# Nanobody substitutions against the potassium transporter TrkA

The target is the potassium transporter TrkA from Actinomycetes.

Target sequence: MGKGVRVQELPGIGKRYDFDLGGSSDRISLVVRRDGVRDLYVFTAKSDEPVAVIELTEEQSRKVGAVLAGTFFD

Starting nanobody, numbered sequentially along the chain: QVQLQESGGGLVQPGGSLRLSCAASGFTSSDQFLSWVRQAPGEGREWVSSIDYYVGRGYYADSVKGRFTIARDNVKNTLYLLMDSLKSDDTAVYYCAKLGLDGEDGDNDYWGQGTQVTVSS

The predicted pose of the binder on its target:
Amino acid sequence: MGKGVRVQELPGIGKRYDFDLGGSSDRISLVVRRDGVRDLYVFTAKSDEPVAVIELTEEQSRKVGAVLAGTFFD
Amino acid sequence: QVQLQESGGGLVQPGGSLRLSCAASGFTSSDQFLSWVRQAPGEGREWVSSIDYYVGRGYYADSVKGRFTIARDNVKNTLYLLMDSLKSDDTAVYYCAKLGLDGEDGDNDYWGQGTQVTVSS
């Protein structure tokens, strides 16, 4: 896989993506399930457990992704 | 370093029940998922169940859904597989496993030594 993103195969579930943000104190990770649902996990620098977990449908994920990438036009 | 040790296997009659345990140590936040995988003699390894440790959500192969339950005891750092309504097809060595991350040196798959489950037919 590409540098800066670590991928873990999750048998029967999908894939987990961890992002190397270059020394950021807060972190995110993303589980993309086989059915297209995403679980977005948010961590602070001081916690090994997520402070928030957000479930996104595939459609919601496309919208969030487009805004993040600067490709969403309203 | 992740270390995994399974126990609780044995010989049971069809329709019987067992509880497998996996003692787990060395976990980090990247060890969100643990899995049960089984291997019958002469067969490939078959995924059975996984648990998302952060939210406690279990996932199951269709062949075991409704019969097996995966659970975690956060205090004891122990993963369980509760197996009910056992069938001869469930005979296998059961492993507790953690898969490594792609793209990182030294982040390898971790497996326990396995515990034998035999369902007499």

All structures and outcomes here are computed predictions, and none has been confirmed by experiment.

## Round 1: S30R and Y59F

The nanobody takes S30R in CDR1 and Y59F in CDR2, and computed binding stays about level. S30 only grazes the target's R16, whereas R30 makes a backbone hydrogen bond to it but brings a positive charge near the target's R6. These effects may offset each other. F59 rests against the target's I13 as tyrosine does, so that contact needs no hydroxyl. The starting design remains the parent, the best design so far.

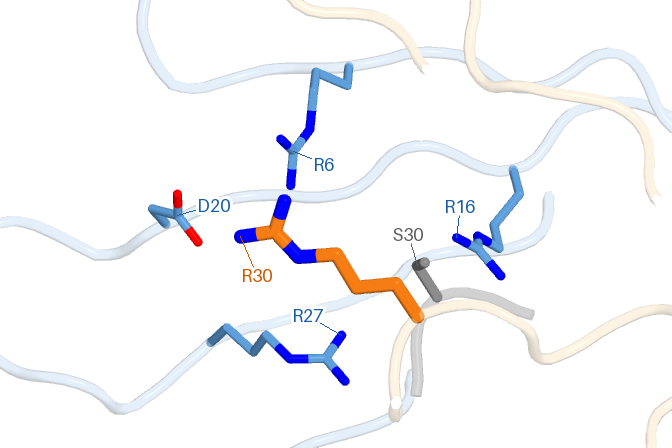
S30R, with the old side chain in gray, the new one in orange, and target residues R6, R16, D20 and R27 in blue. The close-ups each come from a single predicted structure, whose polar contacts are dashed; the text goes by what most predictions agree on, which may be fewer bonds.

## Round 2: Y59W

Y59W in CDR2 is predicted to be harmless but brings no gain. The larger ring still meets the target's I13. Elsewhere, binder S29 gains contacts with the target's R16, R27 and F43, while binder Y54 leaves the target's Y41. The parent is unchanged.

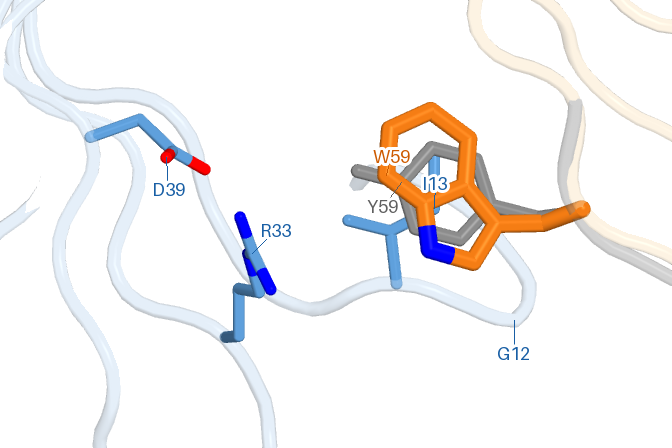
Y59W with target residues G12, I13, R33 and D39.

## Round 3: G103S

G103S in CDR3 is predicted to strengthen binding. Neither residue touches the target consistently, so the contacts do not explain the gain. Serine allows fewer backbone conformations than glycine and may help settle the loop. This variant becomes the parent.

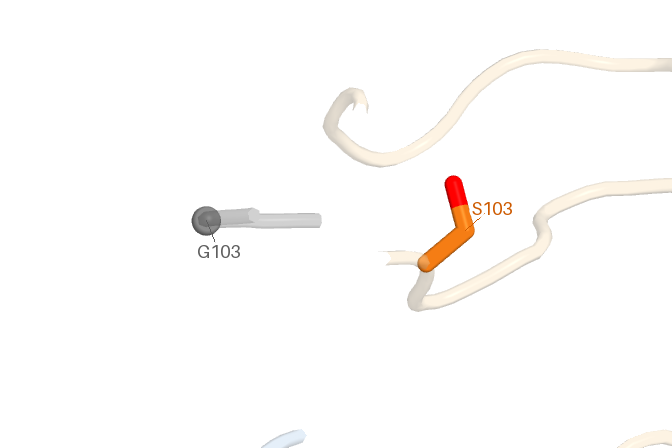
G103S, with the old binder laid onto the new pose.

## Round 4: G100K

With G100K in CDR3, expected affinity hardly changes. Lysine, like glycine, only brushes the target's Q8, and its charge finds no partner on the target. The substitution is not carried forward.

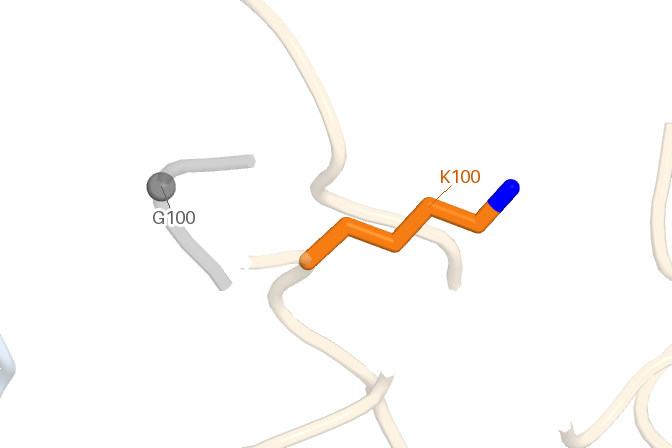
G100K, with the old binder superimposed on the new pose.

## Round 5: R57F and D102M

Combining R57F in CDR2 with D102M in CDR3 sends computed binding sharply down. In the parent, R57 forms salt bridges with the target's D39 and E55 and lies against its R33 despite their like charges. Binder D102 pairs with the target's R6. The hydrophobic replacements can form none of these bridges, and the variant has no reliably predicted position on the target. Either substitution could be responsible, and both are dropped.

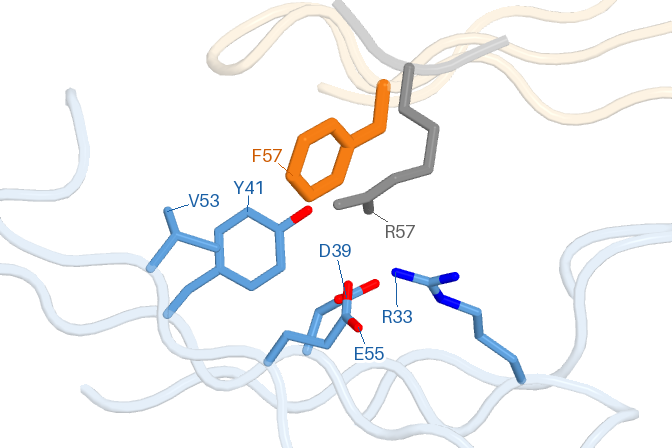
R57F with target residues R33, D39, Y41, V53 and E55.

## Round 6: R57Y

On its own, R57Y in CDR2 is computed to be strongly unfavorable, and the binder's placement again becomes uncertain. Tyrosine offers bulk and a hydrogen bond donor, but no positive charge for the target's D39 and E55. This suggests that arginine's salt bridges outweigh any repulsion from the target's R33. The parent keeps R57.

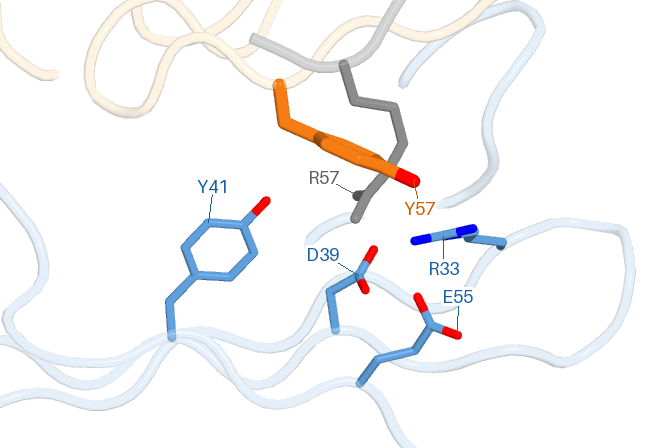
R57Y with target residues R33, D39, Y41 and E55.

## Round 7: F33I and Y59M

F33I in CDR1 together with Y59M in CDR2 is expected to reduce affinity greatly. The parent's F33 covers a hydrophobic patch formed by the target's L10, I13 and V31, and its Y59 also leans on I13. The variant yields no dependable model of the complex. Both replacements are nonpolar, so the loss may reflect the shape and area of the missing rings, though their roles cannot be separated. Neither is kept.

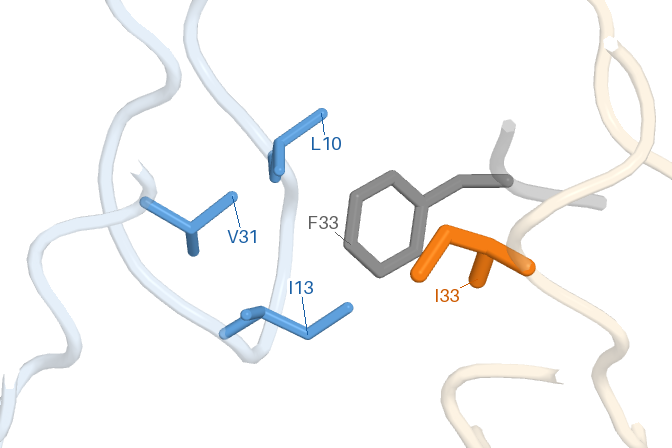
F33I with target residues L10, I13 and V31.

## Round 8: V55T

V55T in CDR2 is computed to be about neutral. Threonine has nearly the shape of valine and preserves the contact with the target's V53. Binder Y54 gains a hydrogen bond to the target backbone at D48, while binder F33 loses touch with the target's V31. A hydroxyl seems tolerable here, but the parent retains valine.

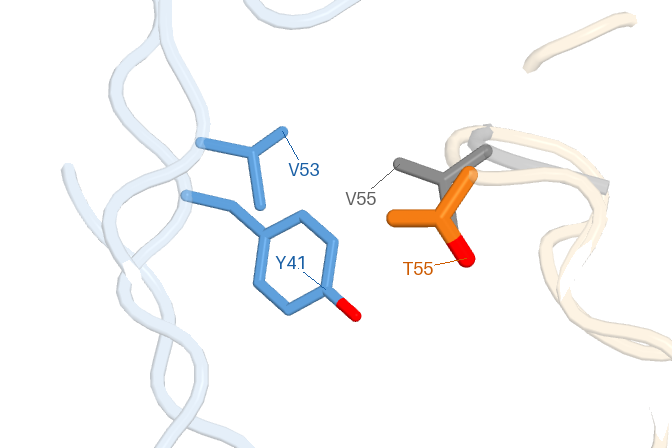
V55T with target residues Y41 and V53.

## Round 9: S29R and D31R

Two CDR1 substitutions, S29R and D31R, are together predicted to weaken binding. Binder S29 sits against the target's D48 and hydrogen bonds to its backbone. R29 instead forms a salt bridge with D48, but also approaches the target's positive R27. R31 loses the faint contact that D31 has with the target's R16. Added positive charge near these arginines may cost more than the bridge returns. The parent stays.

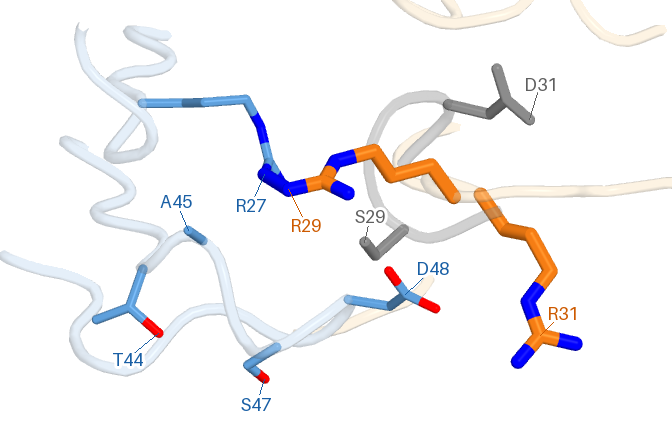
S29R and D31R with target residues R27, T44, A45, S47 and D48, the old binder laid onto the new pose.

## Round 10: L101E and E104P

Computed binding goes up when CDR3 takes L101E and E104P. Position 101 remains marginal: leucine skims the target's Q8, and glutamate skims both R6 and Q8. E104 has no lasting contact in the parent, but P104 forms a main-chain hydrogen bond with the backbone of the target's E9. Proline restricts the loop and may hold its own carbonyl toward that strand, although this round isolates neither substitution. Both join G103S in the new parent.

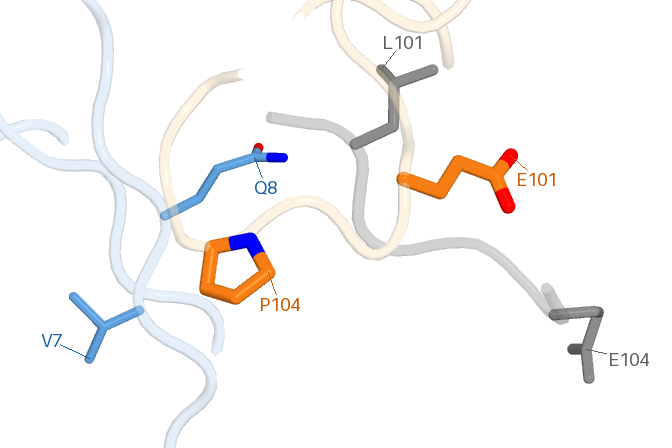
L101E and E104P with target residues V7 and Q8.

## Round 11: S29L and D105N

The pairing of S29L in CDR1 with D105N in CDR3 is predicted to be very harmful. The parent's S29 lies against the target's E49, and its D105 only just reaches the target's E9. The variant cannot be placed with confidence, and these modest contacts do not explain so large a loss. Leucine may fit poorly beside the acidic target loop, or D105 may support the shape of CDR3. Both substitutions are discarded.

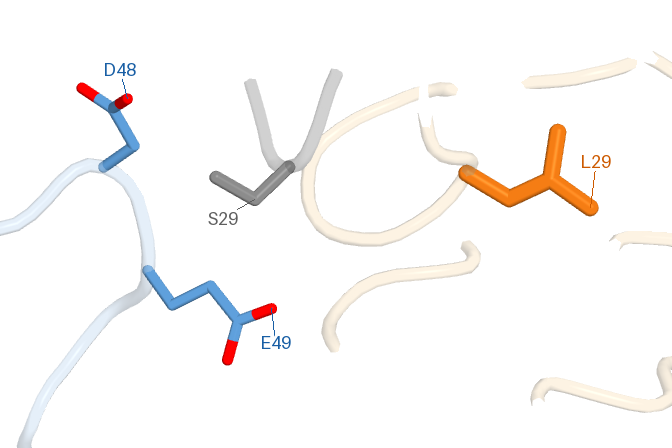
S29L with target residues D48 and E49, the variant laid onto the earlier design's pose.

## Round 12: R57V

R57V in CDR2 is predicted to weaken binding severely, leaving no well-defined binding mode. Valine is short and uncharged, so it cannot replace the salt bridges to the target's D39 and E55. Aromatic and aliphatic replacements fare alike, which points to a need for arginine's charge and reach. R57 stays.

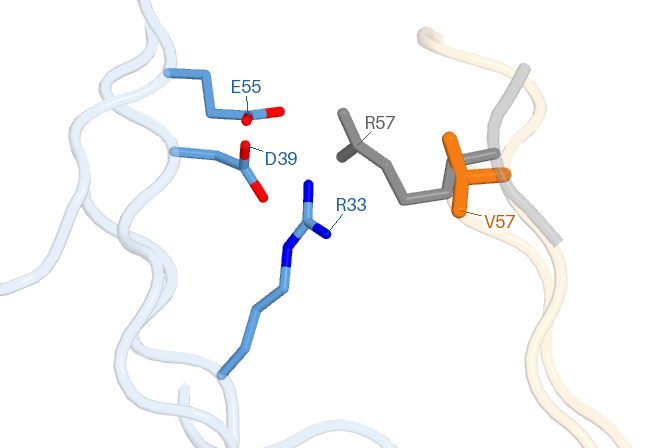
R57V with target residues R33, D39 and E55.

## Round 13: Q32M and D52W

Q32M in CDR1 plus D52W in CDR2 is computed to be unfavorable. In the parent, Q32 hydrogen bonds to the target's R16 and Y41, and D52 also bonds to Y41. M32 makes no stable contact, while W52 presses against the target's R16, Y41 and F43. The binder shifts, and its F33 and Y54 lose the target's V31 and Y41, respectively. The new packing apparently does not repay the lost interactions, and the parent stands.

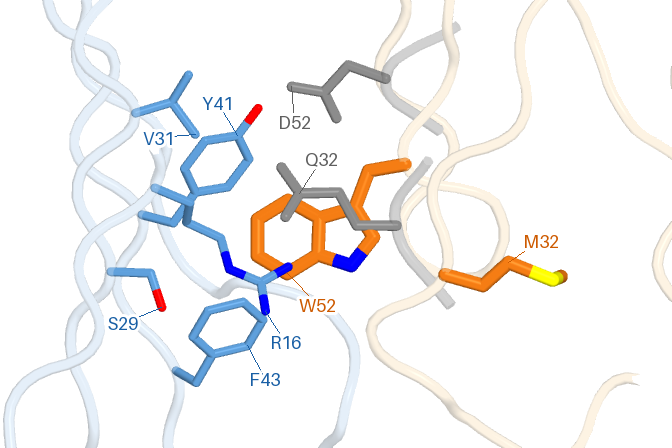
D52W and Q32M with target residues R16, S29, V31, Y41 and F43.

## Round 14: Y59M and G106R

With Y59M in CDR2 and G106R in CDR3, computed binding falls steeply. M59 still touches the target's I13. G106 lies just within reach of the target's E9 and P11, but R106 finds no steady partner, and the backbone bond between binder P104 and target E9 disappears. A large residue at 106 may distort CDR3, though losing the ring at 59 could also matter, as in round 7. The pair is set aside.

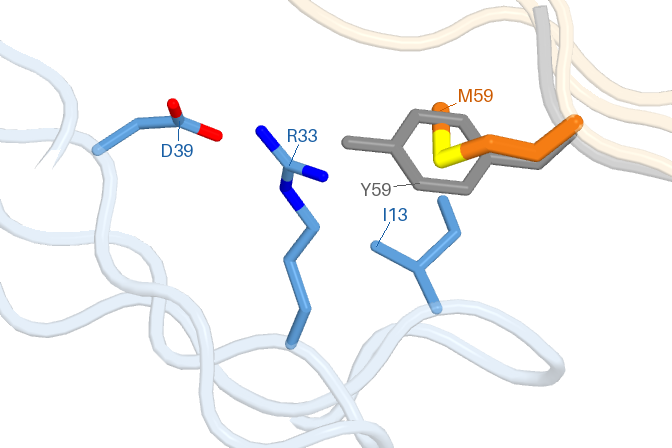
Y59M with target residues I13, R33 and D39.

## Round 15: L99N and P104N

L99N and P104N, both in CDR3, are expected to reduce affinity. L99 rests on the target's Q8, whereas the polar N99 makes only glancing contact with Q8, L10 and P11. N104 lacks proline's backbone bond to the target's E9. Looser packing and a more flexible loop are both plausible causes. The parent keeps leucine and proline.

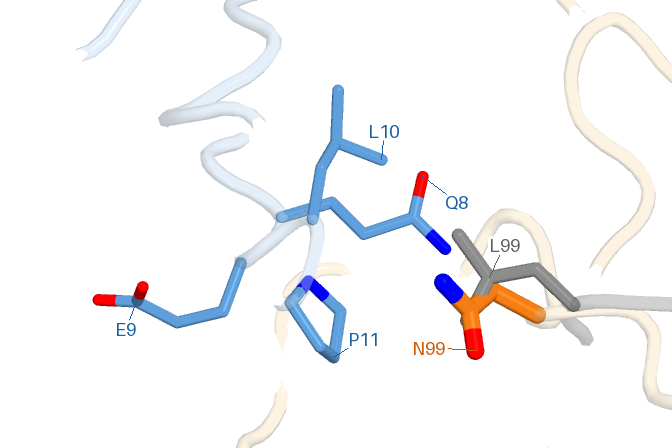
L99N with target residues Q8, E9, L10 and P11.

## Round 16: Y59W

Y59W, now made in a parent carrying G103S, L101E and E104P, is predicted to be strongly harmful. As in round 2, tryptophan holds on to the target's I13 and binder Y54 loses the target's Y41. Binder S29 also moves from the target's E49 to D48. These contacts do not explain why a previously neutral substitution now costs so much, and tolerance may depend on the rest of the binder. Y59 is retained.

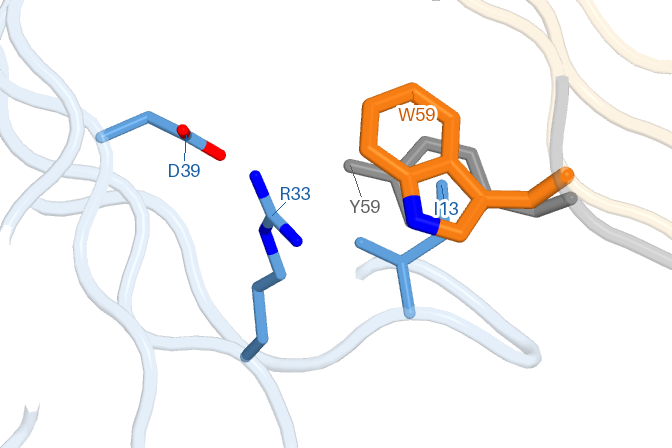
Y59W with target residues I13, R33 and D39.

## Round 17: Q32P

Q32P in CDR1 is computed to be highly unfavorable, and no trustworthy arrangement of the complex emerges. Proline cannot reproduce glutamine's hydrogen bonds to the target's R16 and Y41, and it may also bend CDR1. Together with round 13, this suggests that those bonds matter. The parent is unchanged.

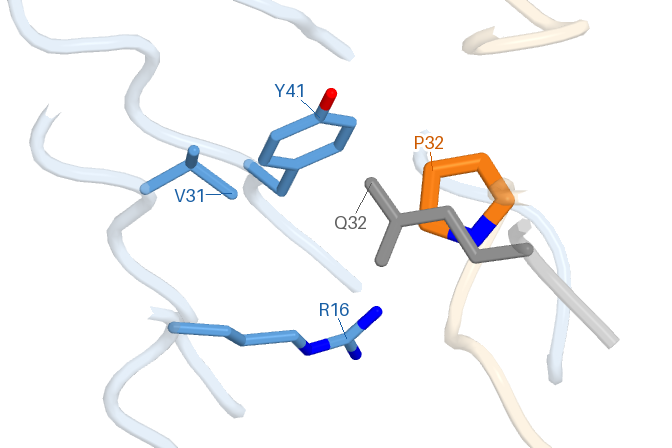
Q32P with target residues R16, V31 and Y41.

## Round 18: N108F

N108F in CDR3 is expected to enhance affinity. Asparagine has no persistent contact, but phenylalanine settles against the target's P11. Aromatic rings stack well on proline, which probably explains the gain even though binder F33 loses the target's V31. The substitution is kept.

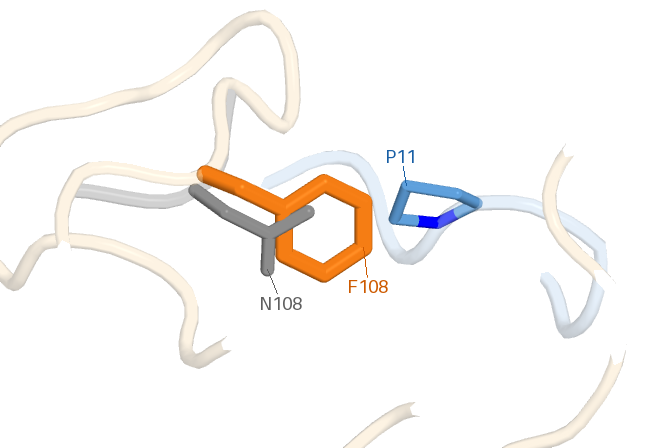
N108F with target residue P11.

## The resulting design: L101E, G103S, E104P and N108F

The round 18 variant is the best of the series, with far stronger predicted binding than the start and a confidently modelled interface.

Its sequence: QVQLQESGGGLVQPGGSLRLSCAASGFTSSDQFLSWVRQAPGEGREWVSSIDYYVGRGYYADSVKGRFTIARDNVKNTLYLLMDSLKSDDTAVYYCAKLGEDSPDGDFDYWGQGTQVTVSS

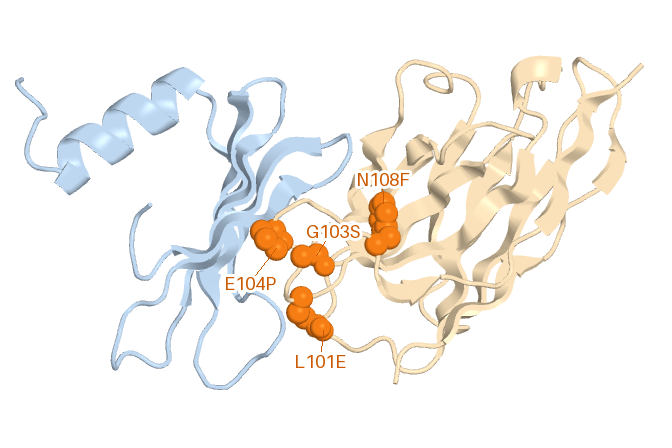
The whole complex, with the target in pale blue, the binder in pale orange, and the side chains from L101E, G103S, E104P and N108F as orange spheres.

## What this target wants from a binder

The predictions most consistently favor arginine at binder position 57, bridging the target's D39 and E55. They also favor polar side chains around the target's Y41: binder Q32 and D52 both hydrogen bond to it, and Q32 also reaches the target's R16.

Hydrophobic residues supply the packing. Binder F33 covers the target's L10 and I13, with binder Y59 also on I13. Binder Y54 lies over the target's Y41, F43 and P50, and framework W47 over its P11 and G12, though neither is varied here. At position 55, valine or threonine suits the target's V53.

All the retained substitutions lie in CDR3. Here the predictions favor a loop that hydrogen bonds through its backbone, from G100 and S103 to the target's Q8 and from P104 to its E9. Leucine at 99 and an aromatic ring at 108 cover the target's P11.

The predictions disfavor uncharged replacements for R57, proline at 32 and, with the altered CDR3, tryptophan at 59. Paired substitutions add less certain warnings against extra arginines at 29 and 31, removing the rings at 33 and 59, and bulky residues at 29, 52 or 106.